Designing a minibinder against bacterial triosephosphate isomerase

The target is a bacterial triosephosphate isomerase: MRKPIIAANWKLHKTQEEATAFLNDFREKVKYISEVEIGLGPTFTSLETVAEGTKGTGIKVCAQNVYFEDEGAFTGEVSPGMLAEVGTDYVIVGHSERRQIFGETDRAINKKIHAVFDHGMKPILCIGETEEQRADGKTESVLRNQLKIDLRGLTEDQAGEMIVAYEPIWAIGTGESASPEDAQAGCKFSRDQVREIVGEQAGDSVRLQYGGSIKPHNAEELMSQPDIDGGLIGSASLDPGSFAEIISITEELYK

The starting minibinder is: SEGGNEPLSEEEKGELVAKLEELKALVEEDRMQEALALVQEQAQALIDAGKSFDARQQLANIIFAVQERINNPGVDIQEIVEDIEDAIEFIES

This is the structural model for those sequences.
């Protein structure tokens, strides 16, 4: 059975002081969680603060981005070696906001994935269709195309160790969520594509997250789905109580 | 992104695929400056016509890959060929 993973994507929120305050509250709330892997994804400026504040807890540290070069004339970027040095466990790559706002291409995302693995971290790859693509009946062709490019050159072991977050773009940051049935269908199709593109064991092992709106009130229905192995949580992860509640609900399902 | 997102007709898809086959041949011959010019021209034509964000996204991916090869001769040409083949498959789907 795949171990569920609930990861916070704080996006453009929290100063270092606010991250410290979050940790002081949150660590106590989750200290007895054992069935759920927990990740926190702060901005780069708080990454070391979160890594230090989670030492010894089992809580994983996620970066929100990376550049695929080790060094060079790339003002403003952060290399995978820099992330590894501060204790990063996971790196979010290909998030819809980066694709939509910053124009990241699947080829660049594939390079980021390899760079993440080359430095001993694991990617959280985000994929998903827009509302228009869904309305046009293109969900499966979009997801297949993204995965074919993003996963190029990965071994079965690498693909089995990574996380793929299915983010229907129309359900991110709006308060809307896909129905549990639609979220499951997207995650299942994505698993089937990993199986087809890379291999059967990769498809069986890869952990699929739902990346749309997850709140305490819908977490049980979403996390009970057979191909949803957790979530990439946005706004609900900013409050330690709400985030811990989603984790606790998931813990109970896996006991 | 520019204005409209009108779908491509079957004829327009066929024309774009033909250009992508021409692009593939240029890439296979390592004629990357010509490949870049061709794919940029196609991307601009779609923008000017207000057509297909999906196709534009595929062309943007190919532009990135061709530029990478121009800047770094170590980039594997076959990977770019595969990017073009994946774009054709997506456009025809």
């Amino acid at each position: 059975m795949r171990k569920p993973i609930i990861a916070a994507n704080w996006k453009l929120h929290k100063t270092q002081e606010e991250a410290t305050a979050f940790l002081n509250d949150f660590r106590e709330k989750v200290k007895y969680i054992s069935e759920v892997e927990i990740g926190l994804g702060p901005t780069f400026t708080s990454l070391e603060t979160v890594a230090e504040g989670t030492k010894g807890t089992g809580i994983k540290v996620c970066a929100q981005n990376v550049y695929f070069e080790d060094e060079g004339a790339f003002t403003g970027e952060v290399s995978p070696g820099m992330l590894a040095e501060v204790g990063t466990d996971y790196v979010i790559v290909g998030h819809s906001e980066r694709r939509q706002i910053f124009g990241e291409t699947d080829r660049a995302i594939n390079k980021k994935i390899h760079a993440v693995f080359d430095h001993g971290m694991k990617p959280i790859l985000c994929i998903g269709e827009t509302e228009e693509q869904r309305a046009d009946g293109k969900t499966e062709s979009v997801l297949r195309n993204q995965l074919k490019i993003d996963l190029r050159g990965l071994t079965e072991d690498q693909a089995g160790e990574m996380i793929v977050a299915y983010e229907p773009i129309w359900a991110i940051g709006t308060g809307e969520s896909a129905s549990p049935e639609d979220a499951q269908a997207g995650c299942k199709f994505s698993r089937d594509q990993v199986r087809e593109i890379v291999g059967e064991q990769a498809g069986d092992s890869v952990r699929l997250q739902y990346g749309g709106s997850i709140k305490p009130h819908n977490a049980e229905e979403l996390m009970s789905q057979p191909d949803i192995d957790g979530g990439l949580i946005g706004s609900a992860s900013l409050d330690p109580g709400s985030f811990a509640e989603i984790i606790s609900i998931t813990e109970e399902l896996y006991k | 992104s520019e204005g409209g997102n009108e779908p491509l007709s079957e004829e327009e898809k066929g024309e774009l695929v033909a250009k992508l086959e021409e692009l593939k041949a240029l890439v296979e011959e390592d004629r990357m400056q010509e490949a870049l010019a061709l794919v940029q021209e196609q991307a601009q034509a779609l923008i000017d016509a207000g057509k297909s964000f999906d196709a534009r996204q595929q062309l943007a991916n190919i532009i990135f890959a061709v530029q990478e090869r121009i800047n770094n001769p170590g980039v594997d040409i076959q990977e770019i060929v595969e990017d073009i083949e994946d774009a054709i498959e997506f456009i025809e789907s």

All structures and outcomes here are computed predictions, and none has been tested in the lab.

Design 1. Is F90N an improvement or a regression over the starting binder, which is our initial template? Prediction: a large regression. Phe90, on the binder's fourth helix, rests against the target's Ser141, Val142 and Asn145. With asparagine there, the model cannot place the binder with confidence. A small polar amide probably cannot replace the broad nonpolar surface that the ring lays over this patch.

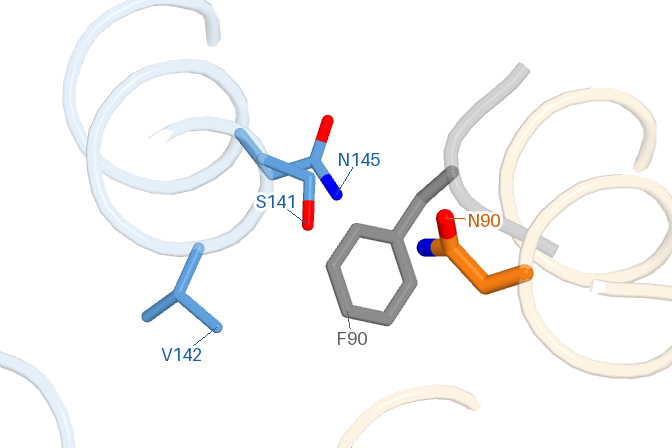
F90N, with the old side chain in gray, the new one in orange and the target's Ser141, Val142 and Asn145 in blue. Here and below, any dashes link polar atoms that lie close in one sampled model; the text goes by what most predictions agree on, which may be fewer bonds.

Design 2. Would you expect E68N to loosen the binder's hold on the target? Prediction: yes, severely. Glu68, on the binder's third helix, lies along the target's Lys111 and forms a salt bridge with it. Asparagine is shorter and uncharged, and the variant has no reliable bound arrangement. The position seems to need charge, reach or both.

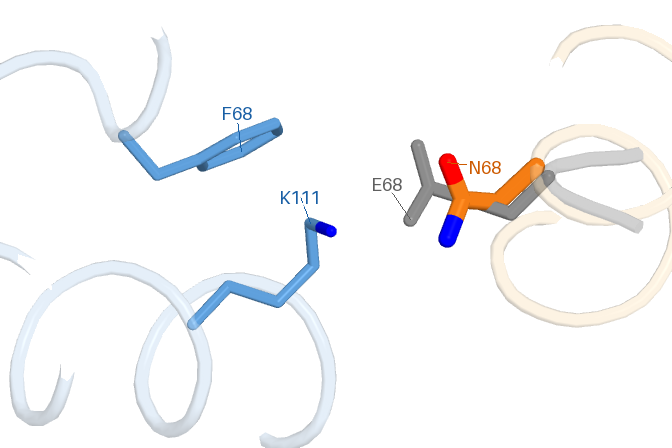
E68N, shown with the target's Phe68 and Lys111.

Design 3. What does Q57R mean for binding? Prediction: enhanced binding. Gln57, on the binder's third helix, only grazes the target's Gln133, and the longer arginine only brushes Gln100 and Gln133. These faint contacts hardly explain the gain, which may come from tighter seating elsewhere: the binder's Asp54 settles against Gln133, Glu79 leans on Arg107, and Asp86 gains a backbone hydrogen bond with Asn145. Q57R joins the template.

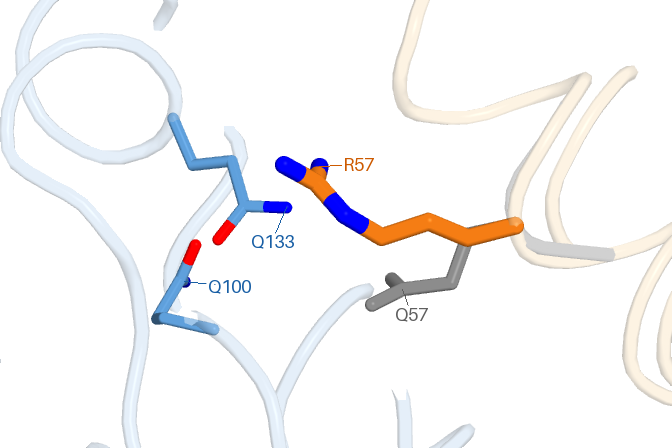
Q57R, shown with the target's Gln100 and Gln133.

Design 4. Does N5D improve on the template or fall behind it? Prediction: it falls far behind. Asn5, in a loop near the binder's N-terminus, hydrogen-bonds to the target's Glu132. Aspartate has nearly the same shape, but swaps a hydrogen-bond donor for a negative charge close to that glutamate, so repulsion is a likely cause. The backbone bond between the binder's Asp86 and the target's Asn145 also disappears.

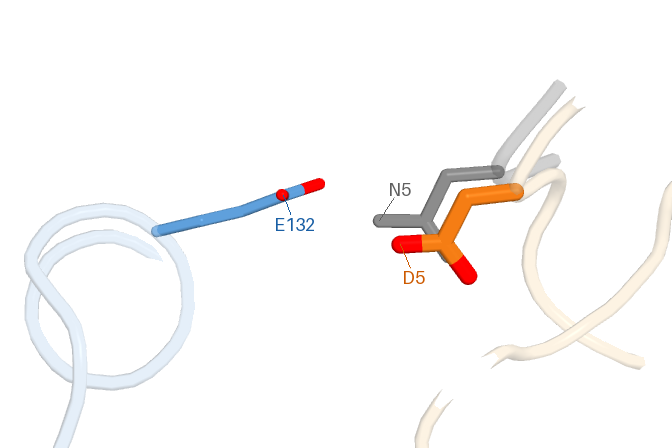
N5D, shown with the target's Glu132.

Design 5. Should D86S weaken the binder's grip? Prediction: no, the grip is about the same. Asp86, on the binder's fourth helix, forms salt bridges with the target's Lys148 and Arg152, as well as the backbone bond with Asn145. Serine only skims Asn145 and Lys148. Elsewhere, the target's Arg107 loses packing with the binder's Asn61 and Glu79 but gains a salt bridge to Glu68. The aspartate's bridges appear dispensable, perhaps because exposed charges are already well satisfied by water. The template keeps Asp86.

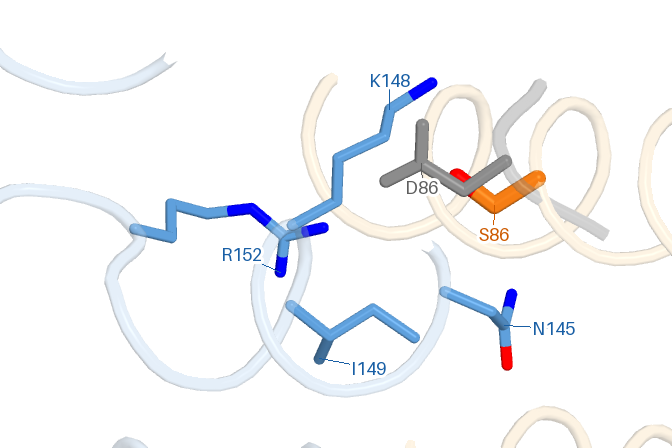
D86S, shown with the target's Asn145, Lys148, Ile149 and Arg152.

Design 6. How does Q58L affect binding? Prediction: reduced binding. Gln58, on the binder's third helix, hydrogen-bonds to the target's Asn145. Leucine is similar in size but has no polar group to offer, and it finds no lasting contact. The binder's Asp86 also loses its links to Asn145 and Arg152. New contacts, including the binder's Phe90 against Lys138, apparently do not compensate.

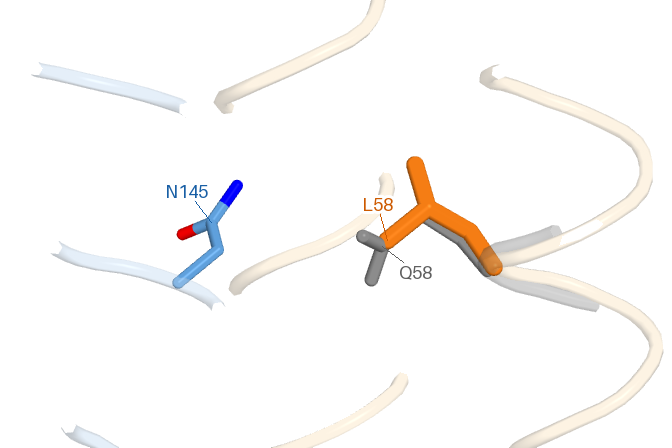
Q58L, shown with the target's Asn145.

Design 7. Is F64K a step forward or back from the template? Prediction: a long step back. Phe64, on the binder's third helix, nestles among the target's Phe68, Arg107, Ala108 and Lys111. The lysine variant yields no trustworthy complex. The change removes a ring suited to the nonpolar parts of those residues and would bring a positive charge near Arg107 and Lys111, and either could be responsible.

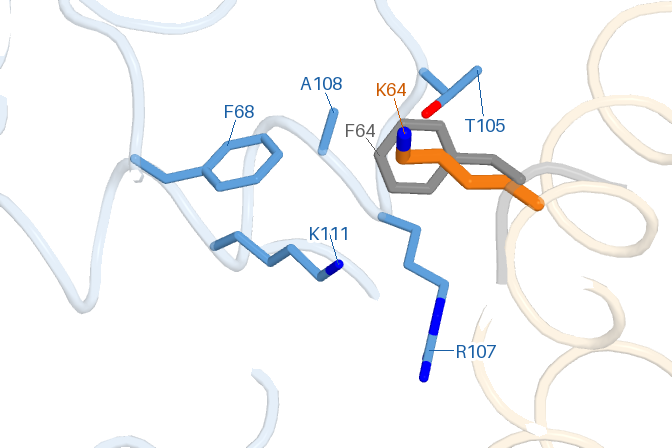
F64K, shown with the target's Phe68, Thr105, Arg107, Ala108 and Lys111.

Design 8. Would N5V loosen the hold? Prediction: yes, it loosens. Valine cannot make the hydrogen bond from the binder's Asn5 to the target's Glu132, and it has no stable contact of its own. Some packing around the target's Arg107 and the backbone bond with Asn145 go too. The setback is smaller than with N5D, which suggests that losing the bond is costly and adding a like charge costs more.

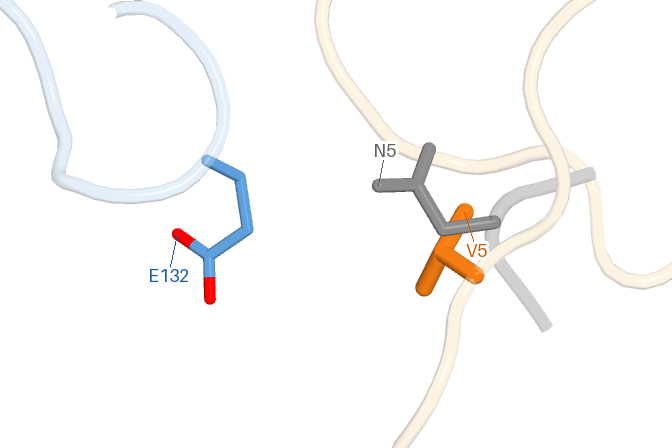
N5V, shown with the target's Glu132.

Design 9. What is the consequence of N61E for binding? Prediction: greatly reduced binding. Asn61, on the binder's third helix, touches the target's Thr105 and Arg107 and hydrogen-bonds to the backbone of Asp106 and Arg107. Glutamate keeps those bonds, but shifts its packing from Arg107 to Asp106, bringing like charges together. The binder's Glu82 also loses its salt bridge with Arg152. Repulsion from Asp106 plausibly outweighs the preserved hydrogen bonds.

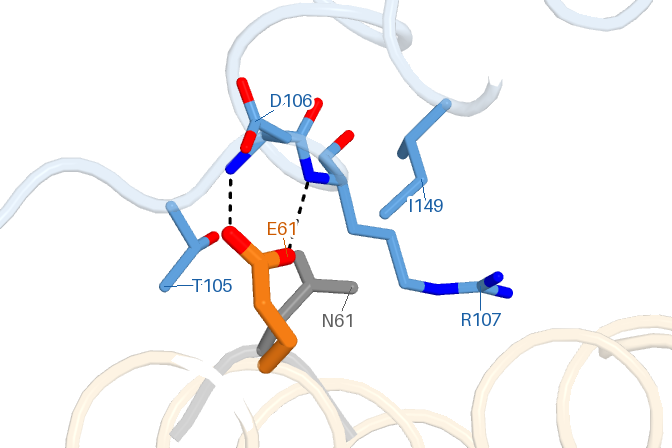
N61E, shown with the target's Thr105, Asp106, Arg107 and Ile149.

Design 10. Is F90D an improvement or a regression over the template? Prediction: a large regression. As with asparagine, taking the binder's ring away from the target's Ser141, Val142 and Asn145 leaves no dependable binding position. Since the neutral and the charged replacement both fare so poorly, the missing nonpolar bulk is the likelier explanation.

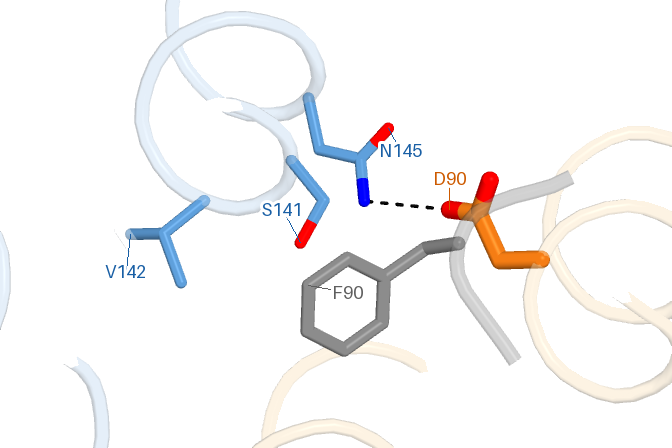
F90D, shown with the target's Ser141, Val142 and Asn145.

Design 11. Do you expect E89K to relax the binder's grip? Prediction: yes, the grip weakens. Glu89, on the binder's fourth helix, forms salt bridges with the target's Arg144 and Lys148. Lysine reverses the charge and makes no consistent contact, probably because this positive patch offers it no partner. Nearby, the binder's Asp86 loses its links to Asn145 and Arg152.

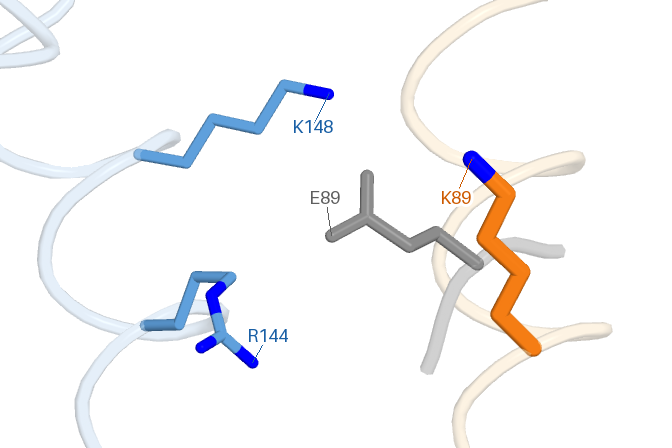
E89K, shown with the target's Arg144 and Lys148.

Design 12. How does binding respond to A65F? Prediction: it is enhanced. Ala65, on the binder's third helix, touches the target's Arg107. Phenylalanine keeps that partner and offers a much broader face, and aromatic rings often lie favorably against arginine, which may explain the gain. Arg107 also picks up a salt bridge to the binder's Glu68 while losing packing with Asn61 and Glu79, and the binder's Asp83 meets the target's Ile149. A65F is carried forward alongside Q57R.

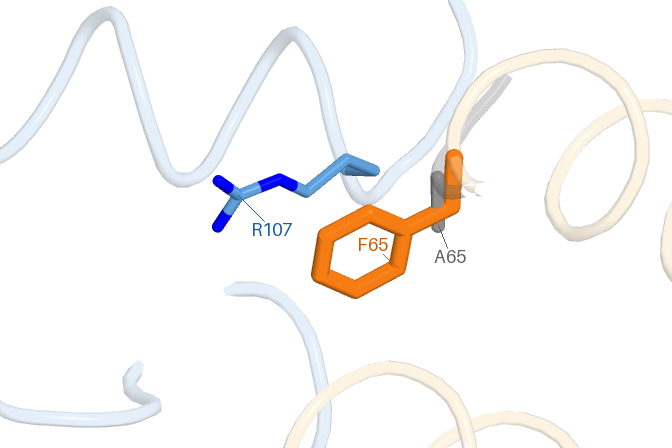
A65F, shown with the target's Arg107.

Design 13. Does D86Y gain or lose ground against the template? Prediction: it gains. The binder's Asp86 gives up its salt bridges with the target's Lys148 and Arg152. In exchange, tyrosine lies against Lys148 and Ile149, with a backbone hydrogen bond to Asn145. D86S already suggested that the charge could be spared, and covering nonpolar surface with a ring appears to be a better use of the position. The template now carries Q57R/A65F/D86Y.

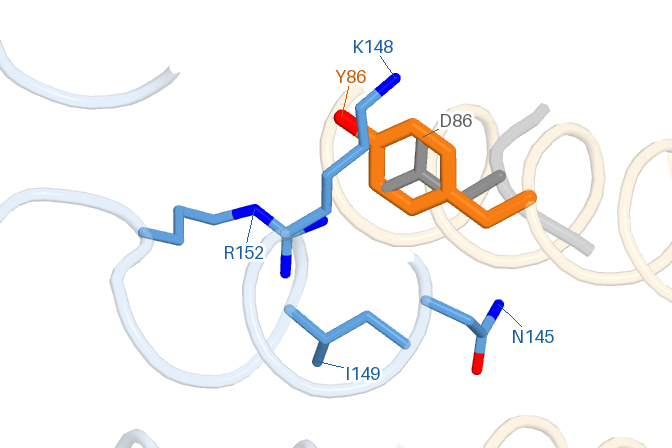
D86Y, shown with the target's Asn145, Lys148, Ile149 and Arg152.

Design 14. Would you expect F65W to loosen the hold? Prediction: yes, drastically. The binder's Phe65 rests against the target's Arg107, but with tryptophan the model no longer settles on a credible complex. There are no new contacts to inspect, so the cause is uncertain. The double ring may simply be too large for the space.

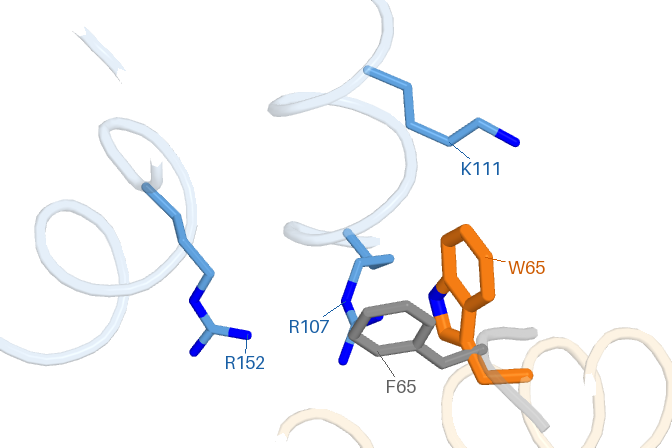
F65W, shown with the target's Arg107, Lys111 and Arg152.

Design 15. What does E79D do to binding? Prediction: binding is sharply reduced. Glu79, on the binder's fourth helix, forms a salt bridge with the target's Arg107 while lying against Arg152. Aspartate, one carbon shorter, stays against Arg152 and bridges to it instead. That arginine already pairs with the binder's Glu82 and Asp83, so another partner probably adds little, whereas the reach to Arg107 seems to matter.

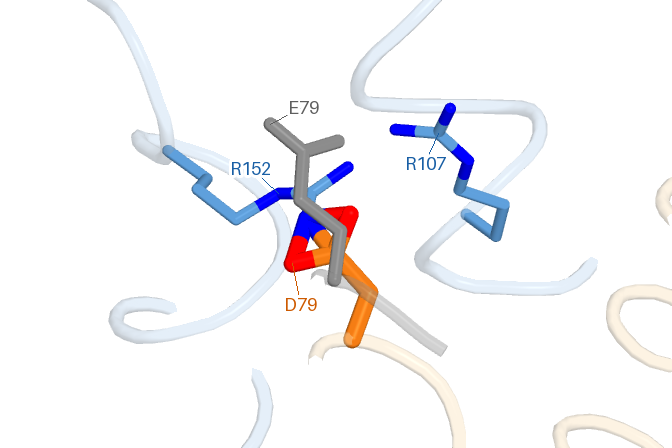
E79D, shown with the target's Arg107 and Arg152.

Design 16. Is F65H an improvement or a regression over the template? Prediction: neither; it performs on par. Like phenylalanine, the binder's histidine lies against the target's Arg107, and it adds a hydrogen bond to that residue. The bond may offset the smaller, more polar ring. Together with the alanine and tryptophan results, this points to a site suited to a single ring. The template keeps Phe65.

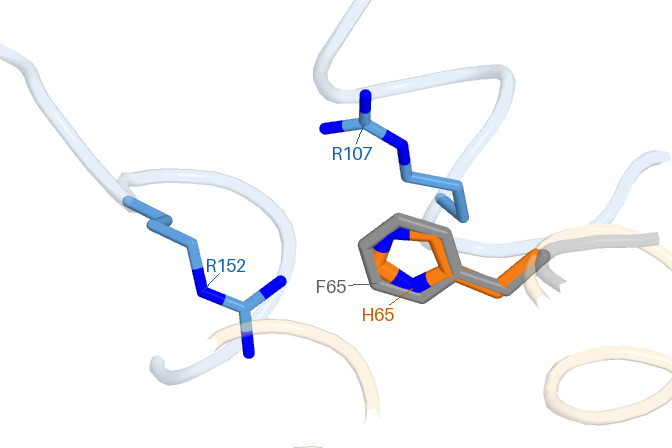
F65H, shown with the target's Arg107 and Arg152.

The best design overall is Q57R/A65F/D86Y, predicted to bind far better than the starting binder, with a confidently modelled interface: SEGGNEPLSEEEKGELVAKLEELKALVEEDRMQEALALVQEQAQALIDAGKSFDARRQLANIIFFVQERINNPGVDIQEIVEDIEYAIEFIES

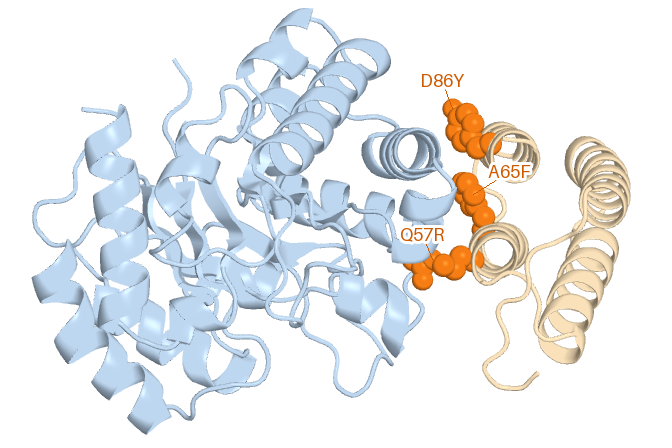
The final complex, with the target in pale blue, the binder in pale orange and the side chains changed by Q57R/A65F/D86Y as orange spheres.

So what does this target want? The predictions favor aromatic rings on the binder's third and fourth helices: Phe64 against the target's Phe68, Arg107 and Ala108, Phe90 over Ser141, Val142 and Asn145, and Tyr86 against Lys148 and Ile149. At binder position 65, phenylalanine or histidine suits the target's Arg107.

Around the rings, the predictions favor glutamates at binder positions 68 and 79, long enough to reach the target's Lys111 and Arg107. Glutamate also beats lysine at 89, although its salt bridges are not seen in the final model. Neutral amides are preferred at binder positions 5, 58 and 61, where they hydrogen-bond to the target's Glu132, Asn145 and the backbone of Asp106 and Arg107, respectively. Arginine is favored at 57 for less clear reasons; in the final model it bonds to the backbone of the target's Arg99 despite their like charges.

The predictions argue against small polar residues at binder position 90, lysine at 64 or 89, tryptophan at 65, shorter side chains at 68 or 79, nonpolar replacements at 5 or 58, and acids facing the target's Glu132 or Asp106.